Biochemist: The target is a fimbrial chaperone from Enterobacterales.

Target sequence: MTWHQEGALRIKAINPTPYYITYNKISVGQDKQLTPVEQSGMIAPFSSKIFSLKEKPILTNKVTWVVVNDYGGYQQGESTLE

Starting binder: SNFDKEELDDFLDHAERNGISHQSILVRIEFAVQNSKLSKKKKEEVLEKLEKAYEESKGLPPAVFIKKIRALFRNV

In silico complex, binder last:
Amino acid sequence: MTWHQEGALRIKAINPTPYYITYNKISVGQDKQLTPVEQSGMIAPFSSKIFSLKEKPILTNKVTWVVVNDYGGYQQGESTLE
Amino acid sequence: SNFDKEELDDFLDHAERNGISHQSILVRIEFAVQNSKLSKKKKEEVLEKLEKAYEESKGLPPAVFIKKIRALFRNV
């Protein structure tokens, strides 16, 4: 997964894998400085998706996310926002 | 359309091929329903039927649950 700034209020996630990736939560930032996307979602194999924000995030190079794993559990992680 | 049935079927095919658990299928489908453009009443009806299908099929192969999901969403 790679994450890219696509303007002031849009980010693009690129799924280069052969798997469906389901995000329960997506936020720009980290720790206590999080700006959530309006609606997270599922990204198909070898696909990309644009996520919108309601407000401008603080300047950051981080995306914080929660995925649904294959067992129905949640796993949190952090990626670089390019 | 209020719900993308082609994407749902593609996900269910993926889930079957990759051995995704009943619980993971349920959580991901419930999230997709909550985020859909369906009315609140329709979301509640679909979620109730989905949870019933889960209860009826847990303890059986995930393919049984997947078959029930495909049937449920045929008319959504």

Structural biologist: Structures and binding outcomes alike are a computer model's predictions, not measurements.

Biochemist: What happens with tyrosine in place of the binder's Phe11 and His14, and aspartate in place of Ser21?

Structural biologist: That design ranks worse than the start, which stays the reference. Originally, the rings sit against target Tyr20, and Ser21 hydrogen-bonds to target Asp70. Aspartate might repel that acid, but the new pose is uncertain.

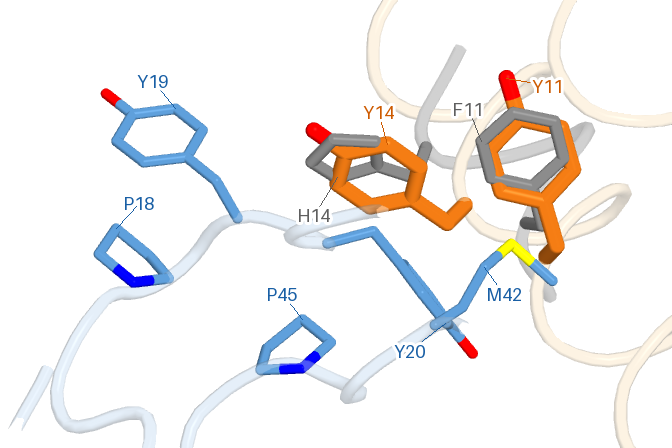
Tyrosine in place of binder Phe11 and His14 (old gray, new orange), near target Tyr19, Tyr20 and Met42 (blue). Each close-up shows one of several predicted models, with close polar atoms joined by dashes; the text goes by what most predictions agree on, which may be fewer bonds.

Biochemist: And isoleucine in place of Glu7, lysine in place of Ile20 and glutamine in place of Asn35?

Structural biologist: It scores below the reference. Asn35 nestles against target Gln39, where a longer amide may fit poorly, though there is no reliable pose to check.

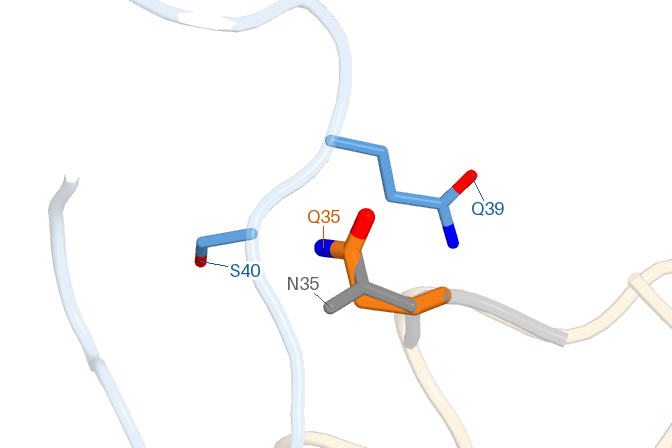
Glutamine in place of binder Asn35, overlaid on the reference pose near target Gln39 and Ser40.

Biochemist: Phenylalanine in place of Glu7, alanine in place of Ser21 and tyrosine in place of Gln23?

Structural biologist: It ranks about level, so the reference stands. Phe7 packs against target Tyr20 and Met42, and Tyr23 against target Gly72. Hydrogen bonds lost at binder positions 21 and 35 may offset those gains.

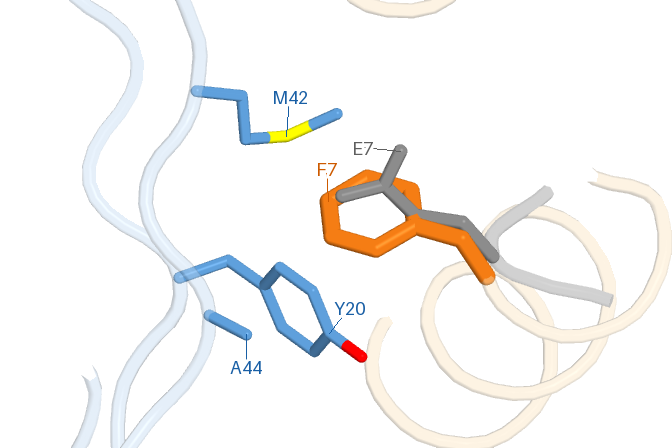
Phenylalanine in place of binder Glu7, near target Tyr20, Met42 and Ala44.

Biochemist: What about aspartate in place of Asn18, tyrosine in place of Arg28 and tryptophan in place of Phe31?

Structural biologist: A far poorer predicted binder. Tyrosine cannot reproduce Arg28's salt bridge to target Asp70, and the bulky rings may crowd the target's strands, but their placement is unresolved.

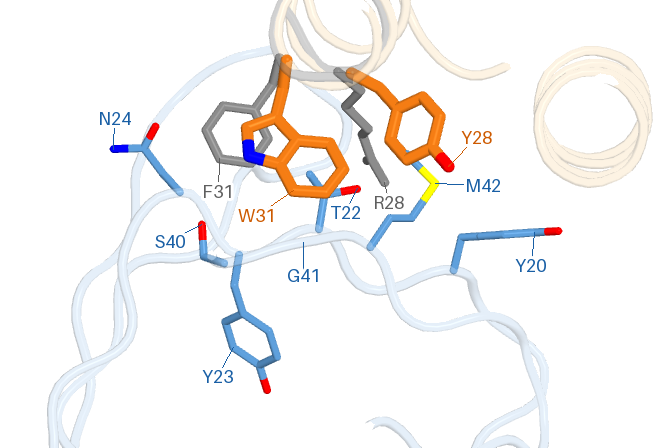
Binder swaps to Tyr28 and Trp31, overlaid on the reference pose near target Thr22 and Asn24.

Biochemist: Phenylalanine in place of Glu7, asparagine in place of Phe11 and methionine in place of Gln23?

Structural biologist: This ranks far worse. No dependable pose emerges, but I suspect the loss of Phe11, whose ring covers target Tyr20 and Met42 as a small amide cannot.

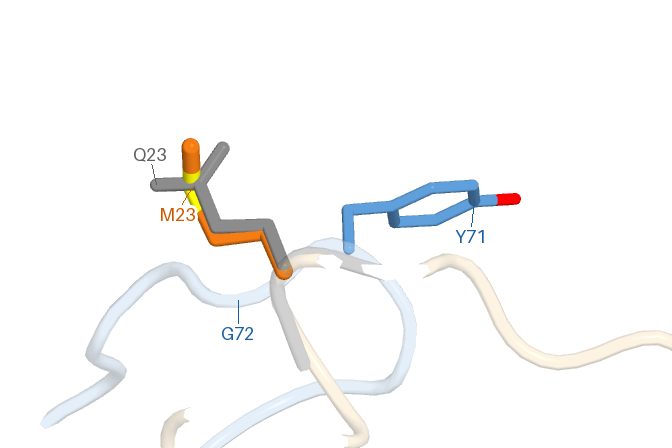
Methionine in place of binder Gln23, overlaid on the reference pose near target Tyr71 and Gly72.

Biochemist: Phenylalanine in place of Ser21 and isoleucine in place of Arg28?

Structural biologist: Inferior by the score. Both swaps remove polar partners of target Asp70, perhaps without compensation; the new geometry is unclear.

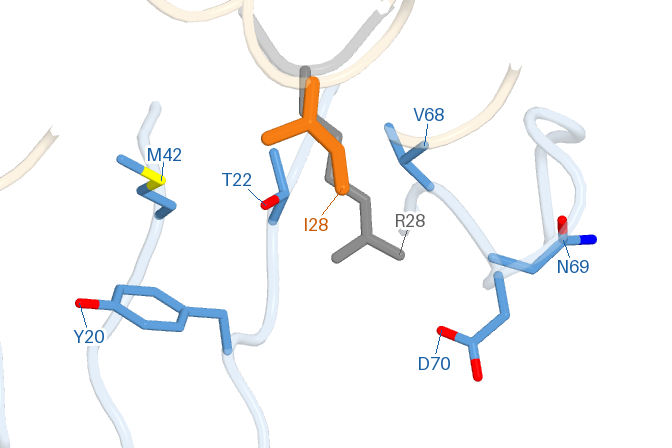
Isoleucine in place of binder Arg28, near target Thr22, Val68 and Asp70.

Biochemist: How about leucine in place of Glu7, histidine in place of Arg28, isoleucine in place of Phe31 and glutamate in place of Ala32?

Structural biologist: It ranks far better and becomes the reference. Leu7 meets target Met42, which glutamate only grazes. His28 trades the salt bridge for a hydrogen bond to target Thr22, Ile31 spans target Thr22, Asn24, Val68 and Tyr74, and Glu32 bonds to the backbone of target Met42. Binder Ser21 loses its bonds to target Asp70. Fitting the strands may matter more than holding that loop, though no swap is isolated.

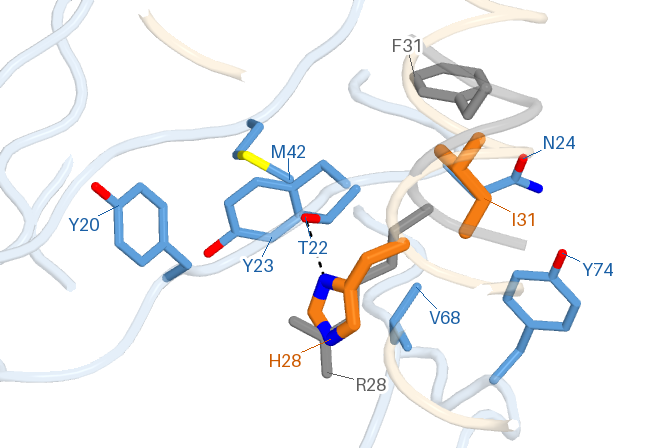
Binder swaps to His28 and Ile31, near target Thr22, Asn24 and Val68.

Biochemist: From there, glutamate in place of Asp10, leucine in place of Val27, methionine in place of Ile31 and glycine in place of Asn35?

Structural biologist: That scores far below the reference. The first three largely preserve their contacts, while glycine gives up Asn35's hydrogen bonds to target Tyr23 and Gln39. It may also loosen the helix.

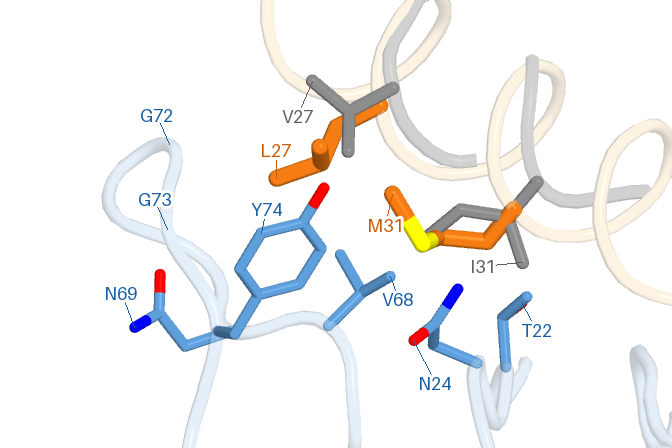
Binder swaps to Leu27 and Met31, near target Asn24, Val68 and Gly72.

Biochemist: Valine in place of His28, leucine in place of Ile31 and asparagine in place of Lys37?

Structural biologist: They are predicted to destabilize the complex greatly. Valine cannot hydrogen-bond to target Thr22 as histidine does, and positions 28 and 31 both lose target Val68. Asn37's new bond to target Gln39 apparently cannot compensate.

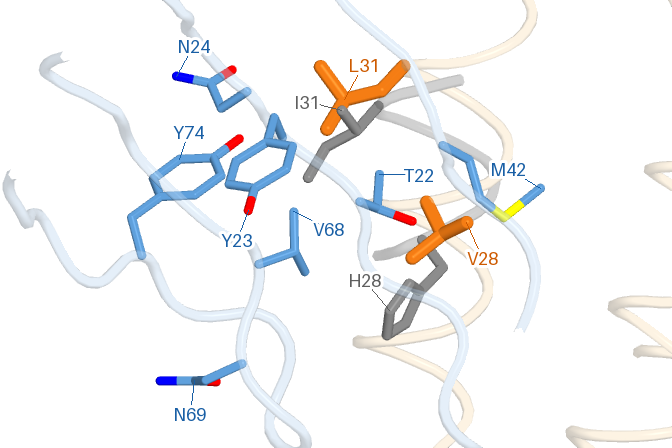
Binder swaps to Val28 and Leu31, near target Thr22, Val68 and Tyr74.

Biochemist: Lysine in place of Gln23 and Glu48, with methionine in place of Val27?

Structural biologist: This scores above the reference and replaces it. Met27 keeps valine's contacts and extends to target Gly73 and Tyr74, plausibly helped by its length, although binder Ile31 lets go of target Val68 and Tyr74. Lys23 settles against target Gly72; Lys48 makes no lasting contact.

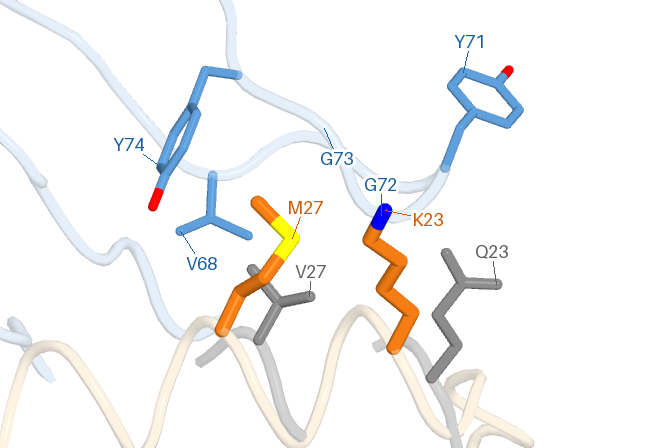
Binder swaps to Met27 and Lys23, near target Val68, Gly72 and Tyr74.

Biochemist: Glutamate in place of Asp10, isoleucine in place of Phe11, leucine in place of Ser24 and valine in place of Ile31?

Structural biologist: Far inferior by the score. Smaller side chains at 11 and 31 could thin the packing on target Tyr20 and Thr22, but the pose is too uncertain to tell.

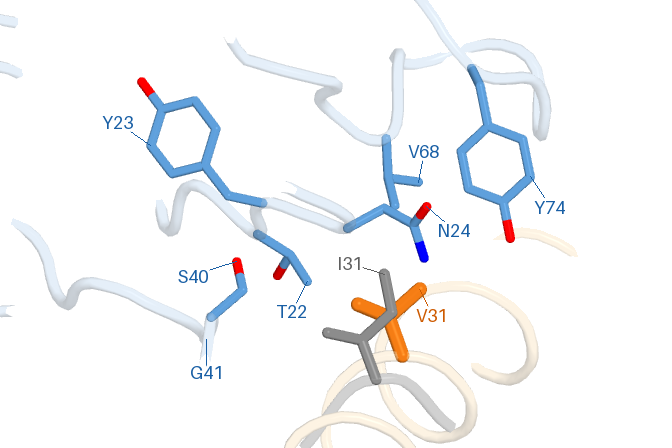
Valine in place of binder Ile31, near target Thr22, Tyr23 and Asn24.

Biochemist: Phenylalanine in place of Leu7, methionine in place of Asp10, asparagine in place of Lys23 and serine in place of Asn35?

Structural biologist: The design ranks far worse. Phe7 touches more surface and Asn23 bonds to target Gly72, but position 10 loses its backbone bond to target Tyr20. Ser35 retains only a backbone-directed bond to target Ser40, perhaps being too short for asparagine's wider network.

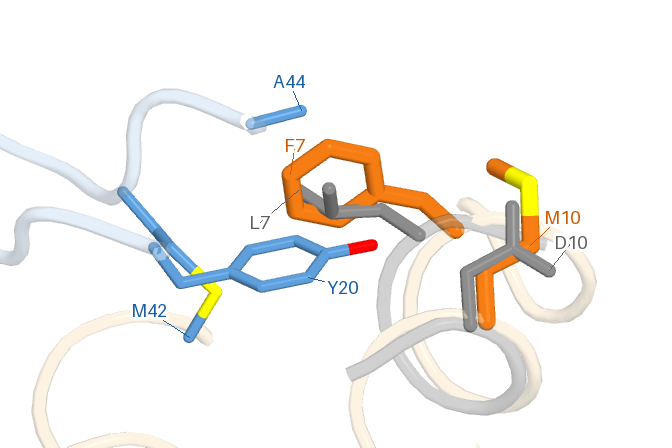
Binder swaps to Phe7 and Met10, near target Tyr20, Met42 and Ala44.

Biochemist: What about tyrosine in place of His14 and threonine in place of Ser24?

Structural biologist: A better predicted binder, and the new reference. Tyr14 lies against target Tyr19 as well as Tyr20, while Thr24 turns a glancing contact into a hydrogen bond to the backbone of target Gly72. Either could outweigh binder Asp10's lost backbone bond. Tyr14 also appears in the first, poorer design, so its companions seem to matter.

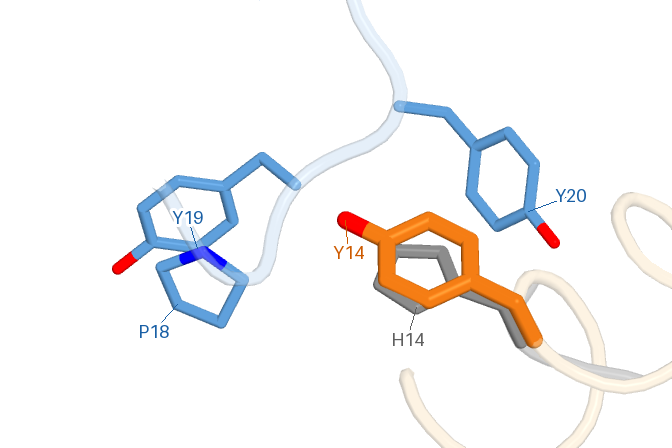
Tyrosine in place of binder His14, near target Pro18, Tyr19 and Tyr20.

Biochemist: Phenylalanine in place of both Thr24 and Asn35?

Structural biologist: It scores far below the reference. Both rings find packing, but hydrogen bonds to the target backbone at Gly72 and Ser40 disappear. Those loops seem to suit compact polar partners.

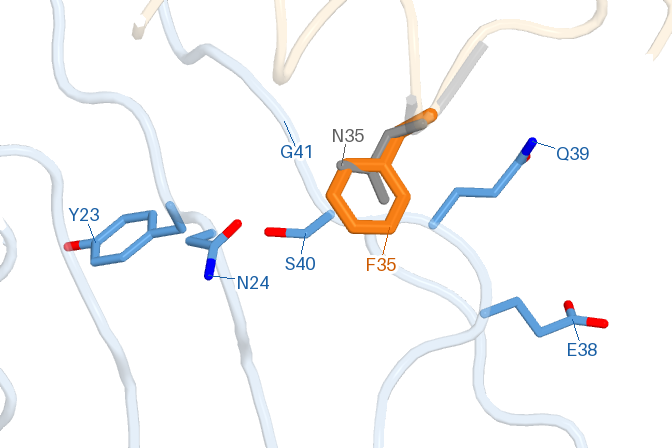
Phenylalanine in place of binder Asn35, near target Asn24, Gln39 and Ser40.

Biochemist: Phenylalanine in place of Tyr14, lysine in place of Thr24 and arginine in place of Lys37?

Structural biologist: That ranks worse. Phe14 keeps both target tyrosines, and Arg37 bonds to target Gln39. The cost may lie with Lys24, which rests against target Asp70 and forfeits the Gly72 bond.

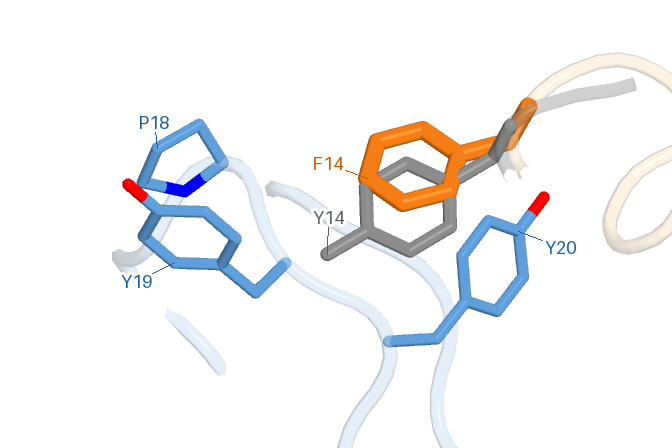
Phenylalanine in place of binder Tyr14, near target Tyr19 and Tyr20.

Biochemist: Glutamine in place of both His22 and Met27?

Structural biologist: The pair is predicted to destabilize the complex. Position 22 has no steady contact either way. Gln27 gains hydrogen bonds to target Gly72 and Tyr74 but packs less widely, suggesting nonpolar coverage matters more here.

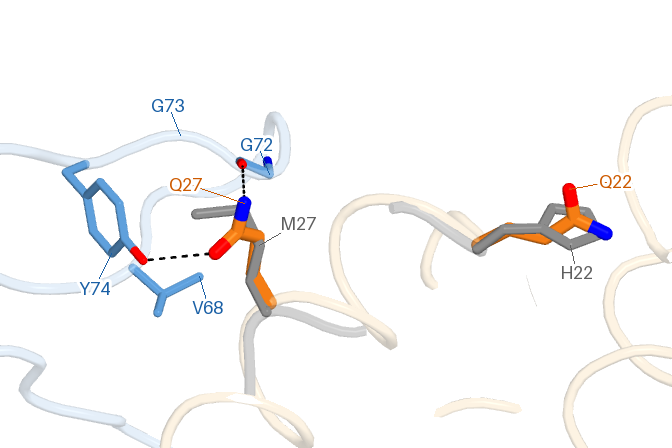
Binder swaps to Gln22 and Gln27, with target Val68, Gly72 and Tyr74.

Biochemist: Valine in place of Met27, threonine in place of His28 and tyrosine in place of Glu32?

Structural biologist: A much poorer predicted binder. Val27 misses target Gly73, Thr28 loses target Met42, Val68 and the Thr22 hydrogen bond, and Tyr32 drops the bond to target Met42's backbone. These losses probably add up.

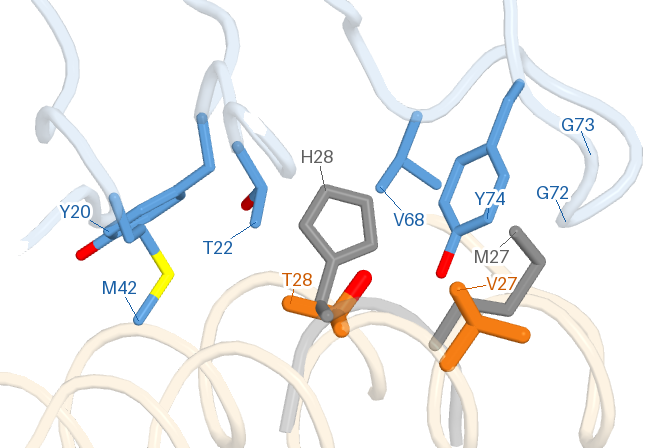
Binder swaps to Val27 and Thr28, near target Thr22, Met42 and Val68.

Biochemist: Phenylalanine in place of Leu7, valine in place of Asp10, proline in place of Phe11 and arginine in place of Tyr14?

Structural biologist: It ranks far worse. The rings covering target Tyr19 and Tyr20 are gone, and proline may break the first helix, though without a trustworthy pose that remains inference.

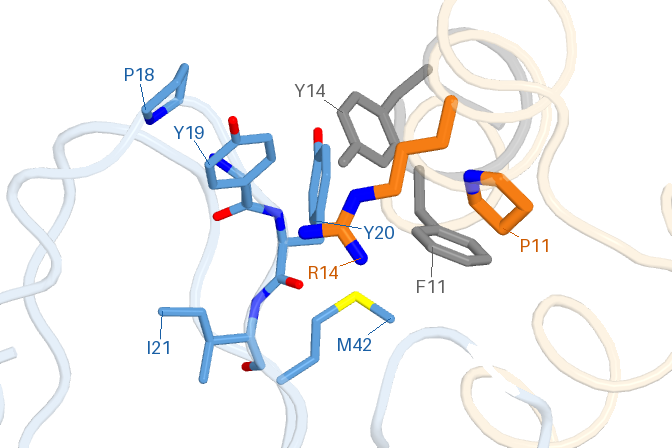
Binder swaps to Pro11 and Arg14, overlaid on the reference pose near target Tyr19, Tyr20 and Met42.

Biochemist: Which design comes out best?

Structural biologist: The one carrying Leu7, Tyr14, Lys23, Thr24, Met27, His28, Ile31, Glu32 and Lys48. It scores far above the start, with a confidently predicted interface.

Its sequence: SNFDKELLDDFLDYAERNGISHKTILMHIEIEVQNSKLSKKKKEEVLKKLEKAYEESKGLPPAVFIKKIRALFRNV

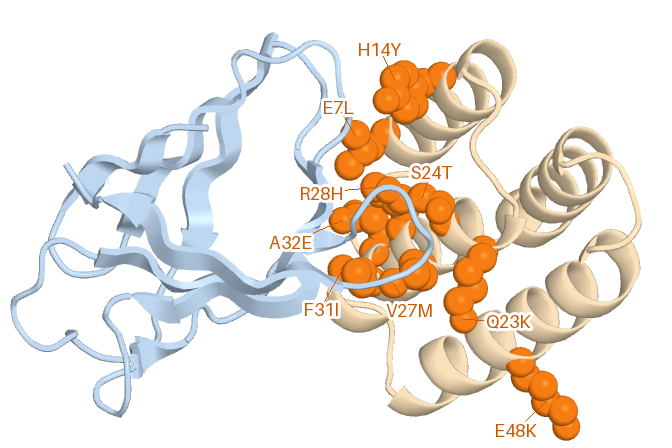
The whole final complex, target pale blue and binder pale orange, with side chains changed from the start as orange spheres.

Biochemist: So what does this target want from a binder?

Structural biologist: On the first helix, the predictions favor Leu7 and aromatic rings at 11 and 14, covering target Tyr19, Tyr20 and Met42. On the second, they favor a long nonpolar Met27 across target Val68 and Tyr74, and branched Ile31 against the target strand from Thr22 to Asn24. Around that packing they favor hydrogen bonds: His28 to target Thr22, and Thr24, Glu32 and Asn35 to the target backbone at Gly72, Met42 and Ser40, respectively.

Because the swaps come in groups, each preference is an inference. Still, the predictions argue against removing the ring at binder position 11, putting large residues at 24, making 27 polar, shrinking His28 or replacing Asn35, even when new contacts appear elsewhere.